Researcher: The target is a YggU family protein from the Parcubacteria group: MLIKVRVTVGARAEKVVKKTDDLYVVSVKEKAEQNEANKRVLEIFRKLYPRKSVRIVKGHHSPSKIVEVG

The starting binder is a nanobody, numbered sequentially rather than by an antibody scheme: QVQLQESGGGLVQAGGSLRLSCAASGRTSSIQAFGWFRKAPGKEREFVAAIVWFSGYAYYADSVKGRFAFSRDNAKNTVYLQMNSLKPEDTAVYYCVAGLEFVFKNPREEDYDYWGQGTQVTVSS

In silico complex, binder last:
């Protein structure tokens, strides 16, 4: 399953909203650089989908990401 | 508008258990999370637990981990907090909360849009 994720980095507070089954809007406190924001996005989705594989398949360096949930 | 109705509070001896319930009514389709905060006399309100509505993933303040279990019943728009191994320091008014977004790190009072009226939990030594 492919999920579109719109990410804001360096935010004051962490916030997550599920817009549709395949679209989330996410704010993380981590910054974009050194994969910190991507690591936090993966942690969030692993908590939401605890028995499934989770990886970013597109947009590693972009606020518009695609996350694959296996 | 969303209304939250808590129940299940009361008096219990230390080491005992209580189960709090919170039923949501009104325009509930946009709710993304439920939670519990508590207010003890002389203390600020503090985060207790939250649950992501659509996934059922629950998370807790360090002070209650392993003792409290948060769960949901989607069909009834109701969430439950099972409180085990209660201590006198758990004595507080417990508030059910609901939010239009959810927060894993450092949940704050302002992150939640709707608040119940509170239910008293008293743990005697």
């Amino acid at each position: 399953m492919l999920i579109k994720v719109r990410v804001t980095v360096g935010a004051r507070a962490e916030k997550v909203v599920k817009k549709t089954d395949d679209l989330y809007v996410v704010s993380v406190k981590e910054k974009a650089e050194q994969n910190e924001a991507n690591k936090r996005v993966l942690e969030i989705f692993r908590k939401l989908y605890p028995r499934k594989s989770v990886r970013i398949v597109k947009g590693h360096h972009s606020p518009s990401k695609i996350v694959e949930v296996g | 508008q969303v209304q939250l109705q808590e129940s299940g509070g009361g008096l219990v001896q230390a080491g005992g258990s209580l189960r709090l319930s919170c039923a949501a009514s009104g325009r509930t389709s946009s709710i993304q999370a439920f939670g519990w905060f508590r207010k003890a006399p002389g203390k600020e309100r503090e985060f207790v637990a939250a649950i992501v509505w659509f996934s059922g993933y629950a998370y807790y303040a360090d002070s209650v981990k392993g003792r409290f279990a948060f769960s949901r019943d989607n069909a009834k728009n109701t969430v439950y907090l099972q409180m085990n191994s209660l201590k006198p320091e758990d004595t507080a008014v417990y508030y059910c909360v609901a939010g239009l977004e959810f927060v894993f790190k450092n949940p704050r009072e302002e992150d939640y849009d709707y608040w119940g009226q509170g239910t008293q939990v008293t743990v005697s030594s």

What is the site like?

Modeller: Binder CDR3 runs along a target strand, Glu14 to Lys18, while CDR2 meets Lys47 and Leu48 on a target helix. All structures and outcomes here are computed, not measured.

Researcher: What does F102D do in CDR3?

Modeller: Predicted affinity falls sharply. Phe102 pairs backbones with target Val16 and rests against Val16 and Leu48. With aspartate, no reliable pose emerges, probably because charge suits this greasy patch poorly.

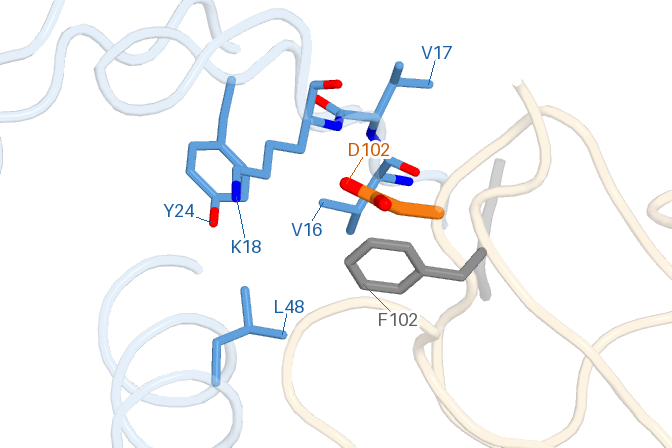
F102D (old side chain gray, new orange) overlaid near target Val16 and Leu48 (blue). Only one of the repeated predictions is pictured each time, with dashes for its possible hydrogen bonds; the text counts only contacts that most of the models share.

Researcher: And F54L in CDR2?

Modeller: Predicted affinity is much lower. Phe54 nestles against target Lys18, Tyr24 and Leu48, whereas the leucine variant cannot be placed confidently. A broad ring may be needed.

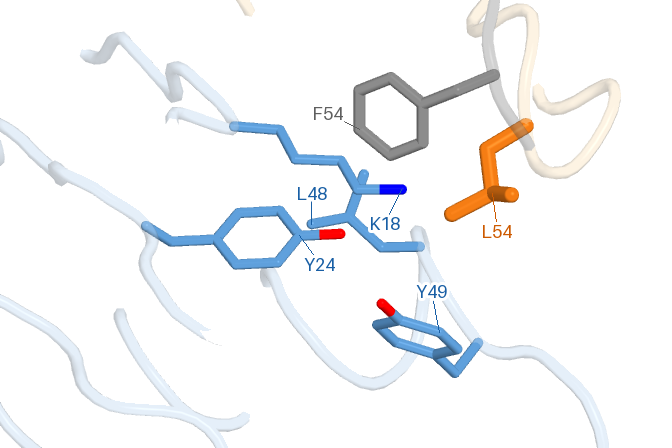
F54L beside target Lys18, Tyr24 and Leu48.

Researcher: What about R108P in CDR3?

Modeller: It is predicted to be very harmful. Arg108 only grazes target Ala13, so contacts don't explain why the pose becomes uncertain. Proline may distort the loop.

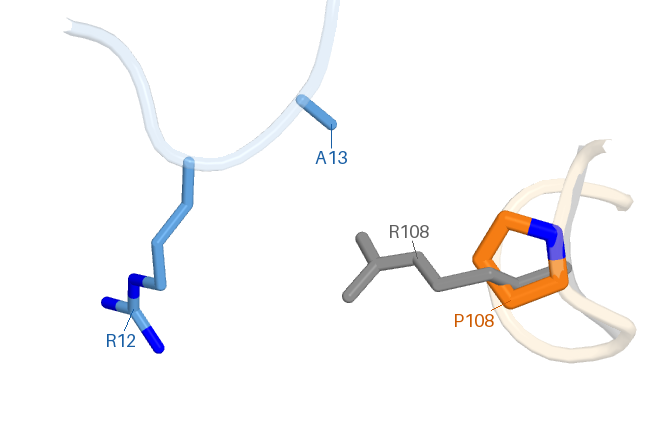
R108P near target Arg12 and Ala13.

Researcher: Suppose Q32E, Y57D, F102M and F104Y come together.

Modeller: Predicted affinity falls steeply, leaving no dependable pose. Originally, CDR1's Gln32 hydrogen-bonds to the target's Lys18 backbone, and the three aromatics touch the target helix. No single edit can be blamed.

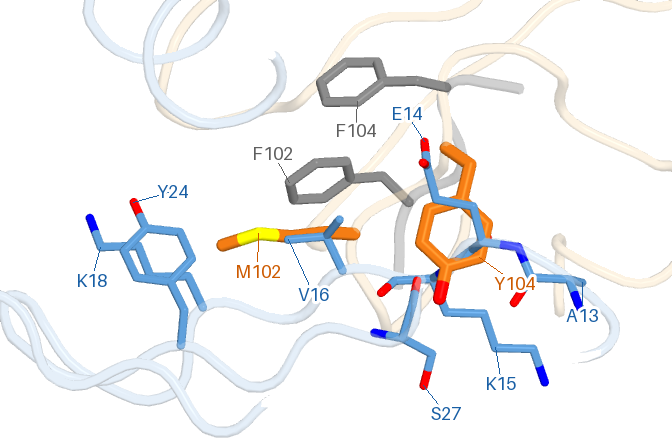
F104Y and F102M overlaid near target Glu14 and Val16.

Researcher: How about F54I, Y57L and V103A?

Modeller: Predicted affinity is far lower, and the placement is unclear. Binder Val103 only brushes the target strand, so losing the rings against target Tyr24, Lys47 and Leu48 seems the likelier cause, though no edit is isolated.

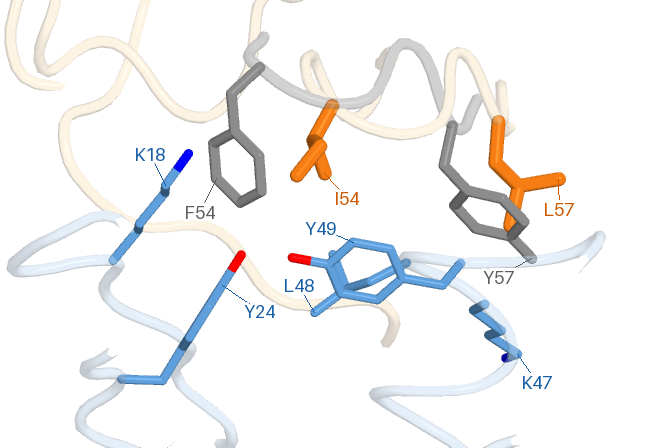
F54I and Y57L beside target Tyr24, Lys47 and Leu48.

Researcher: What happens with Q32Y, S55L, V103Y and F104R?

Modeller: The set is predicted to be severely harmful, with no convincing pose. Three side chains grow, and a positive charge replaces the ring lying on target Ile44, Lys47 and Leu48. Crowding or repulsion could be responsible.

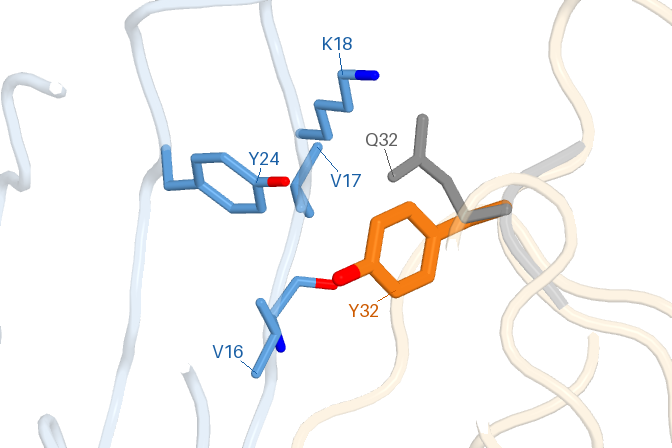
Q32Y overlaid near target Val17, Lys18 and Tyr24.

Researcher: And Y57W in CDR2?

Modeller: Predicted affinity rises, making this the working design. Both rings lie against target Lys47, but the larger may cover its hydrocarbon stem better. Binder Phe54 gains contact with target Val16, and binder Phe104 pairs backbones with target Glu14, although binder Lys105 loses its salt bridge to target Glu30.

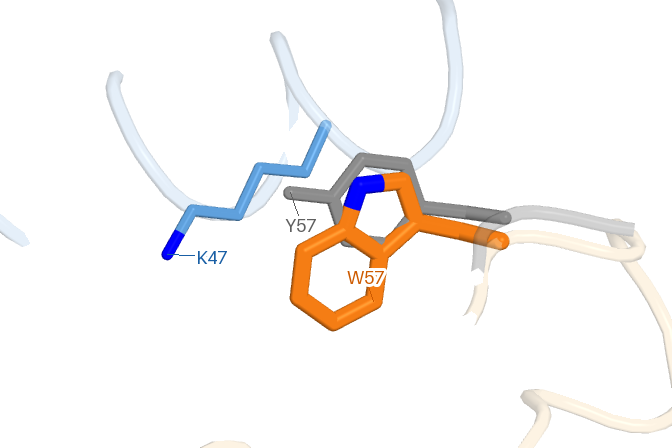
Y57W beside target Lys47.

Researcher: What does K105R do in CDR3?

Modeller: Predicted affinity falls a long way. Lys105 now only skims target Ala13, while arginine forms salt bridges with target Glu14 and Glu30. However, it also approaches the target's positive Arg40, and binder Phe54 and Phe102 stop packing against target Val16. Those costs may outweigh the bridges.

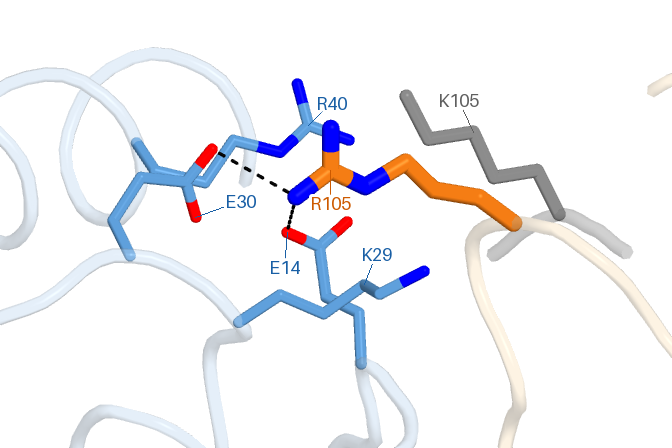
K105R among target Glu14, Glu30 and Arg40.

Researcher: How do S55T, K105S and R108I fare?

Modeller: Together they are predicted to be helpful, and all three join the working design. Thr55 keeps serine's contact with target Leu48 and adds Tyr49, while Ser105 makes little contact. Ile108 leans on target Arg12 as arginine does, but without the like charge, which may relieve repulsion.

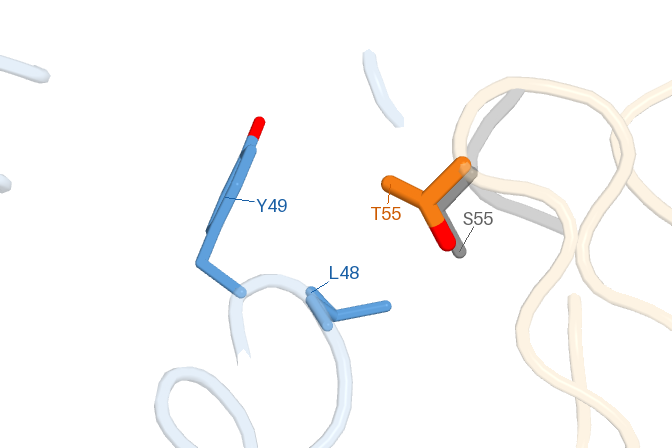
S55T beside target Leu48 and Tyr49.

Researcher: And D111S in CDR3?

Modeller: Predicted affinity is much lower. Asp111 forms a salt bridge with target Arg12, which neutral serine cannot do. The pose becomes unreliable, suggesting that this charge pair anchors the loop.

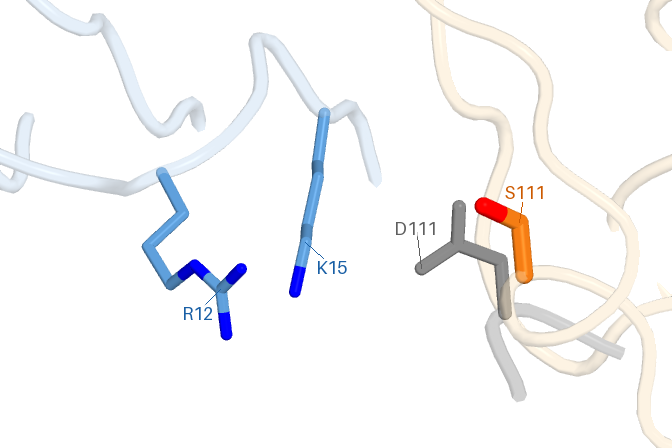
D111S near target Arg12 and Lys15.

Researcher: What about L100A, S105R and I108R?

Modeller: Predicted affinity falls heavily. Binder position 100 hardly reaches target Val17 either way. Arg105 bridges to target Glu14 and Glu30 but sits near Arg40, and Arg108 gives up isoleucine's contact with target Arg12. Both rings again slip off target Val16, which may contribute.

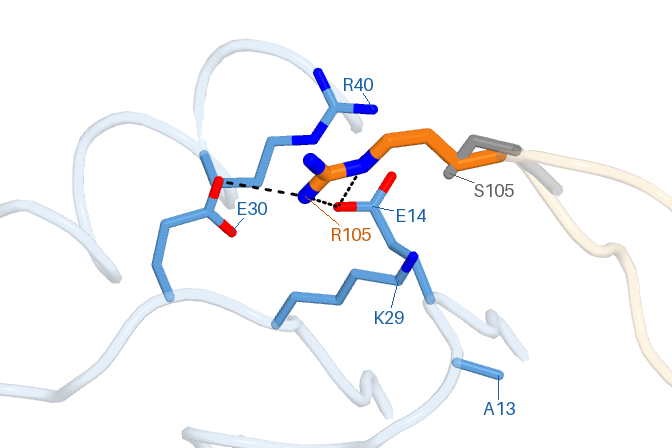
S105R among target Glu14, Glu30 and Arg40.

Researcher: Suppose the edits are T55S, L100F, S105P and I108W.

Modeller: That variant is predicted to be very harmful. Ser55 loses target Tyr49, and Pro105 has no stable contact. Phe100 still only grazes target Val17, and Trp108 merely keeps target Arg12. The added bulk seems to buy nothing, while packing against target Val16 is lost at binder positions 54 and 102.

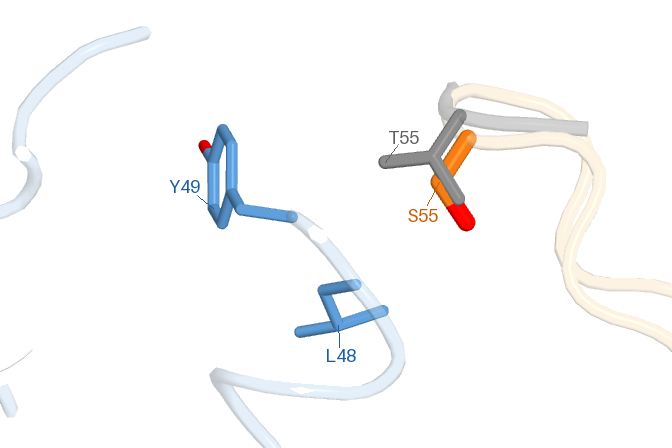
T55S beside target Leu48 and Tyr49.

Researcher: And T55S, L100A, F104N and S105R?

Modeller: Predicted affinity is higher, so the working design takes all four. Asn104 gives up phenylalanine's contacts with the target helix, but keeps the backbone pairing with target Glu14 and adds another hydrogen bond to it. Binder Trp57 now spreads onto target Ile44 and Leu48, perhaps compensating.

Arg105 bridges to target Glu14 and Glu30 and lies along Lys29 and Arg40, despite the like charge. Ser55 loses target Tyr49, and Ala100 stays peripheral.

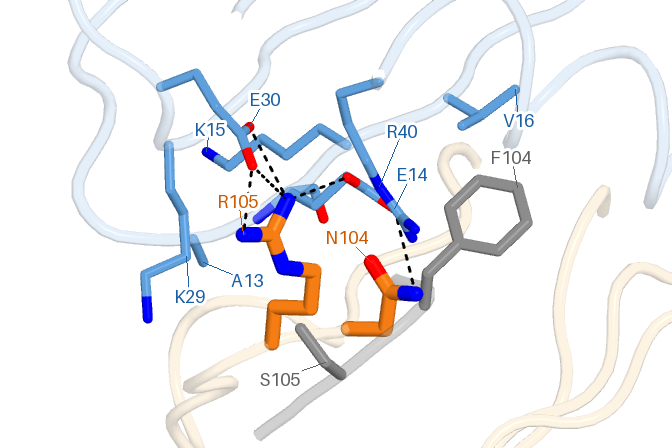
F104N and S105R near target Glu14, Lys29, Glu30 and Arg40.

Researcher: What does V103G do?

Modeller: Predicted affinity falls drastically, and no clear pose remains. Val103 now rests on target Lys15, between the two binder residues that pair with the target strand. Glycine removes that side chain and probably makes the segment too flexible.

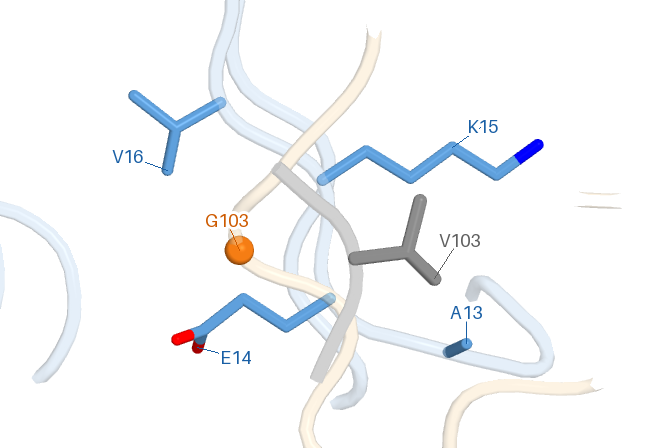
V103G overlaid near target Glu14, Lys15 and Val16.

Researcher: What if N104F restores the phenylalanine?

Modeller: Predicted affinity is far lower. The ring regains target Val16, Ile44, Lys47 and Leu48, but the extra hydrogen bond to target Glu14 disappears, and binder Arg105 no longer packs against target Arg40. This isolates Asn104 as important in this setting. Every variant combining Arg105 with Phe104 fares poorly, so the arginine may need the smaller, polar neighbour.

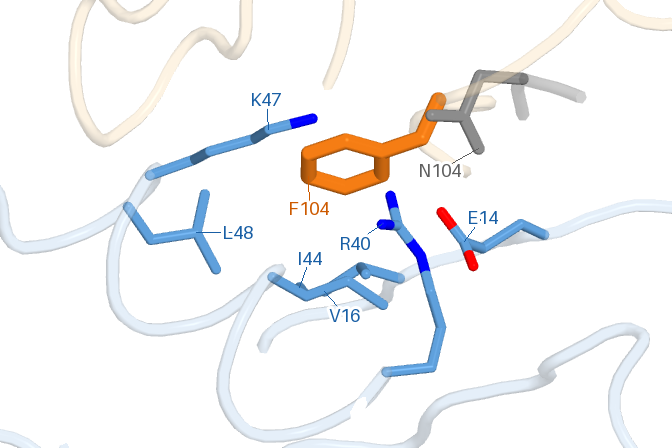
N104F near target Glu14, Ile44, Lys47 and Leu48.

Researcher: How about W57Q, F102M and V103E?

Modeller: The trio is predicted to be highly harmful, and the binder's position is unresolved. It removes the rings covering the target helix and target Val16, and puts a charge where valine meets target Lys15. Lost hydrophobic contact is a plausible cause.

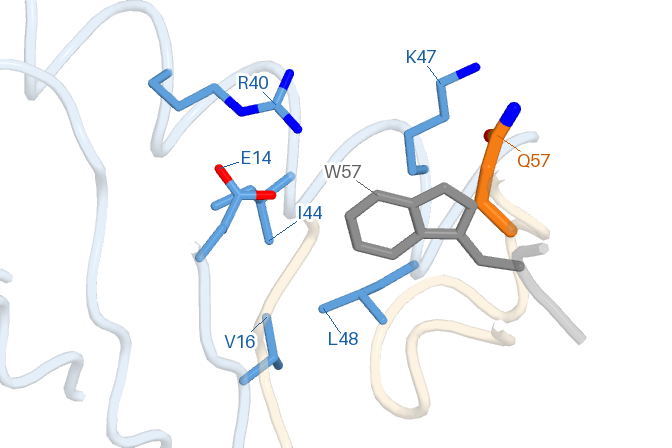
W57Q overlaid near target Ile44, Lys47 and Leu48.

Researcher: And F102N, N104E and R105K?

Modeller: Predicted affinity falls steeply, without a trustworthy pose. The ring on target Val16 goes, as does the arginine bridging target Glu14 and Glu30. Glu104 might also repel target Glu14, to which asparagine hydrogen-bonds, but these effects cannot be separated.

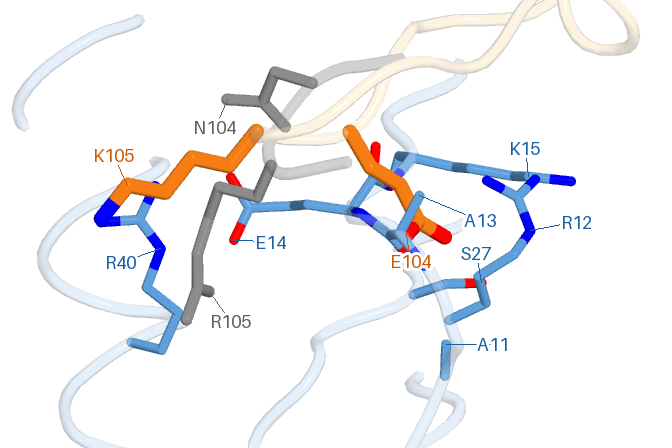
R105K and N104E overlaid near target Glu14 and Arg40.

Researcher: What does F54W do?

Modeller: It is predicted to be harmless, with affinity about unchanged, and the working design keeps Phe54. Tryptophan retains target Lys18, Tyr24 and Leu48 and adds Tyr49. Set against the leucine and isoleucine variants, this suggests that an aromatic face matters more than extra size.

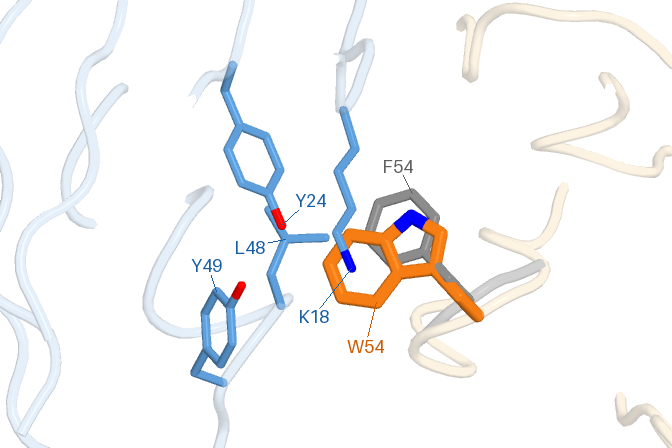
F54W beside target Lys18, Tyr24, Leu48 and Tyr49.

Researcher: Which design is best overall?

Modeller: The one carrying Y57W, L100A, F104N, K105R and R108I relative to the start. Its predicted affinity is far higher, and its interface is modelled with confidence: QVQLQESGGGLVQAGGSLRLSCAASGRTSSIQAFGWFRKAPGKEREFVAAIVWFSGWAYYADSVKGRFAFSRDNAKNTVYLQMNSLKPEDTAVYYCVAGAEFVNRNPIEEDYDYWGQGTQVTVSS

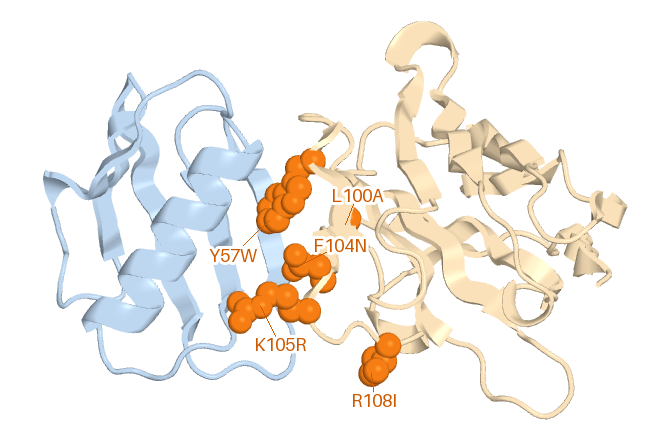
The final complex, target pale blue and binder pale orange, with side chains that differ from the start as orange spheres.

Researcher: So what does this target want from a binder?

Modeller: The predictions favor aromatic rings in CDR2: phenylalanine or tryptophan at 54 against target Lys18, Tyr24 and Leu48, and tryptophan at 57 across the target helix. In CDR3, they favor backbone pairing with target Val16 and Glu14, supported by hydrophobic Phe102 and Val103. They favor Arg105 against target Glu14 and Glu30 only alongside Asn104. Near target Arg12, they prefer a negative Asp111 and probably an uncharged Ile108.

They disfavor aliphatic replacements at 54, aspartate at 102, glycine at 103, proline at 108, and new salt bridges that come at the cost of Phe102's packing against target Val16.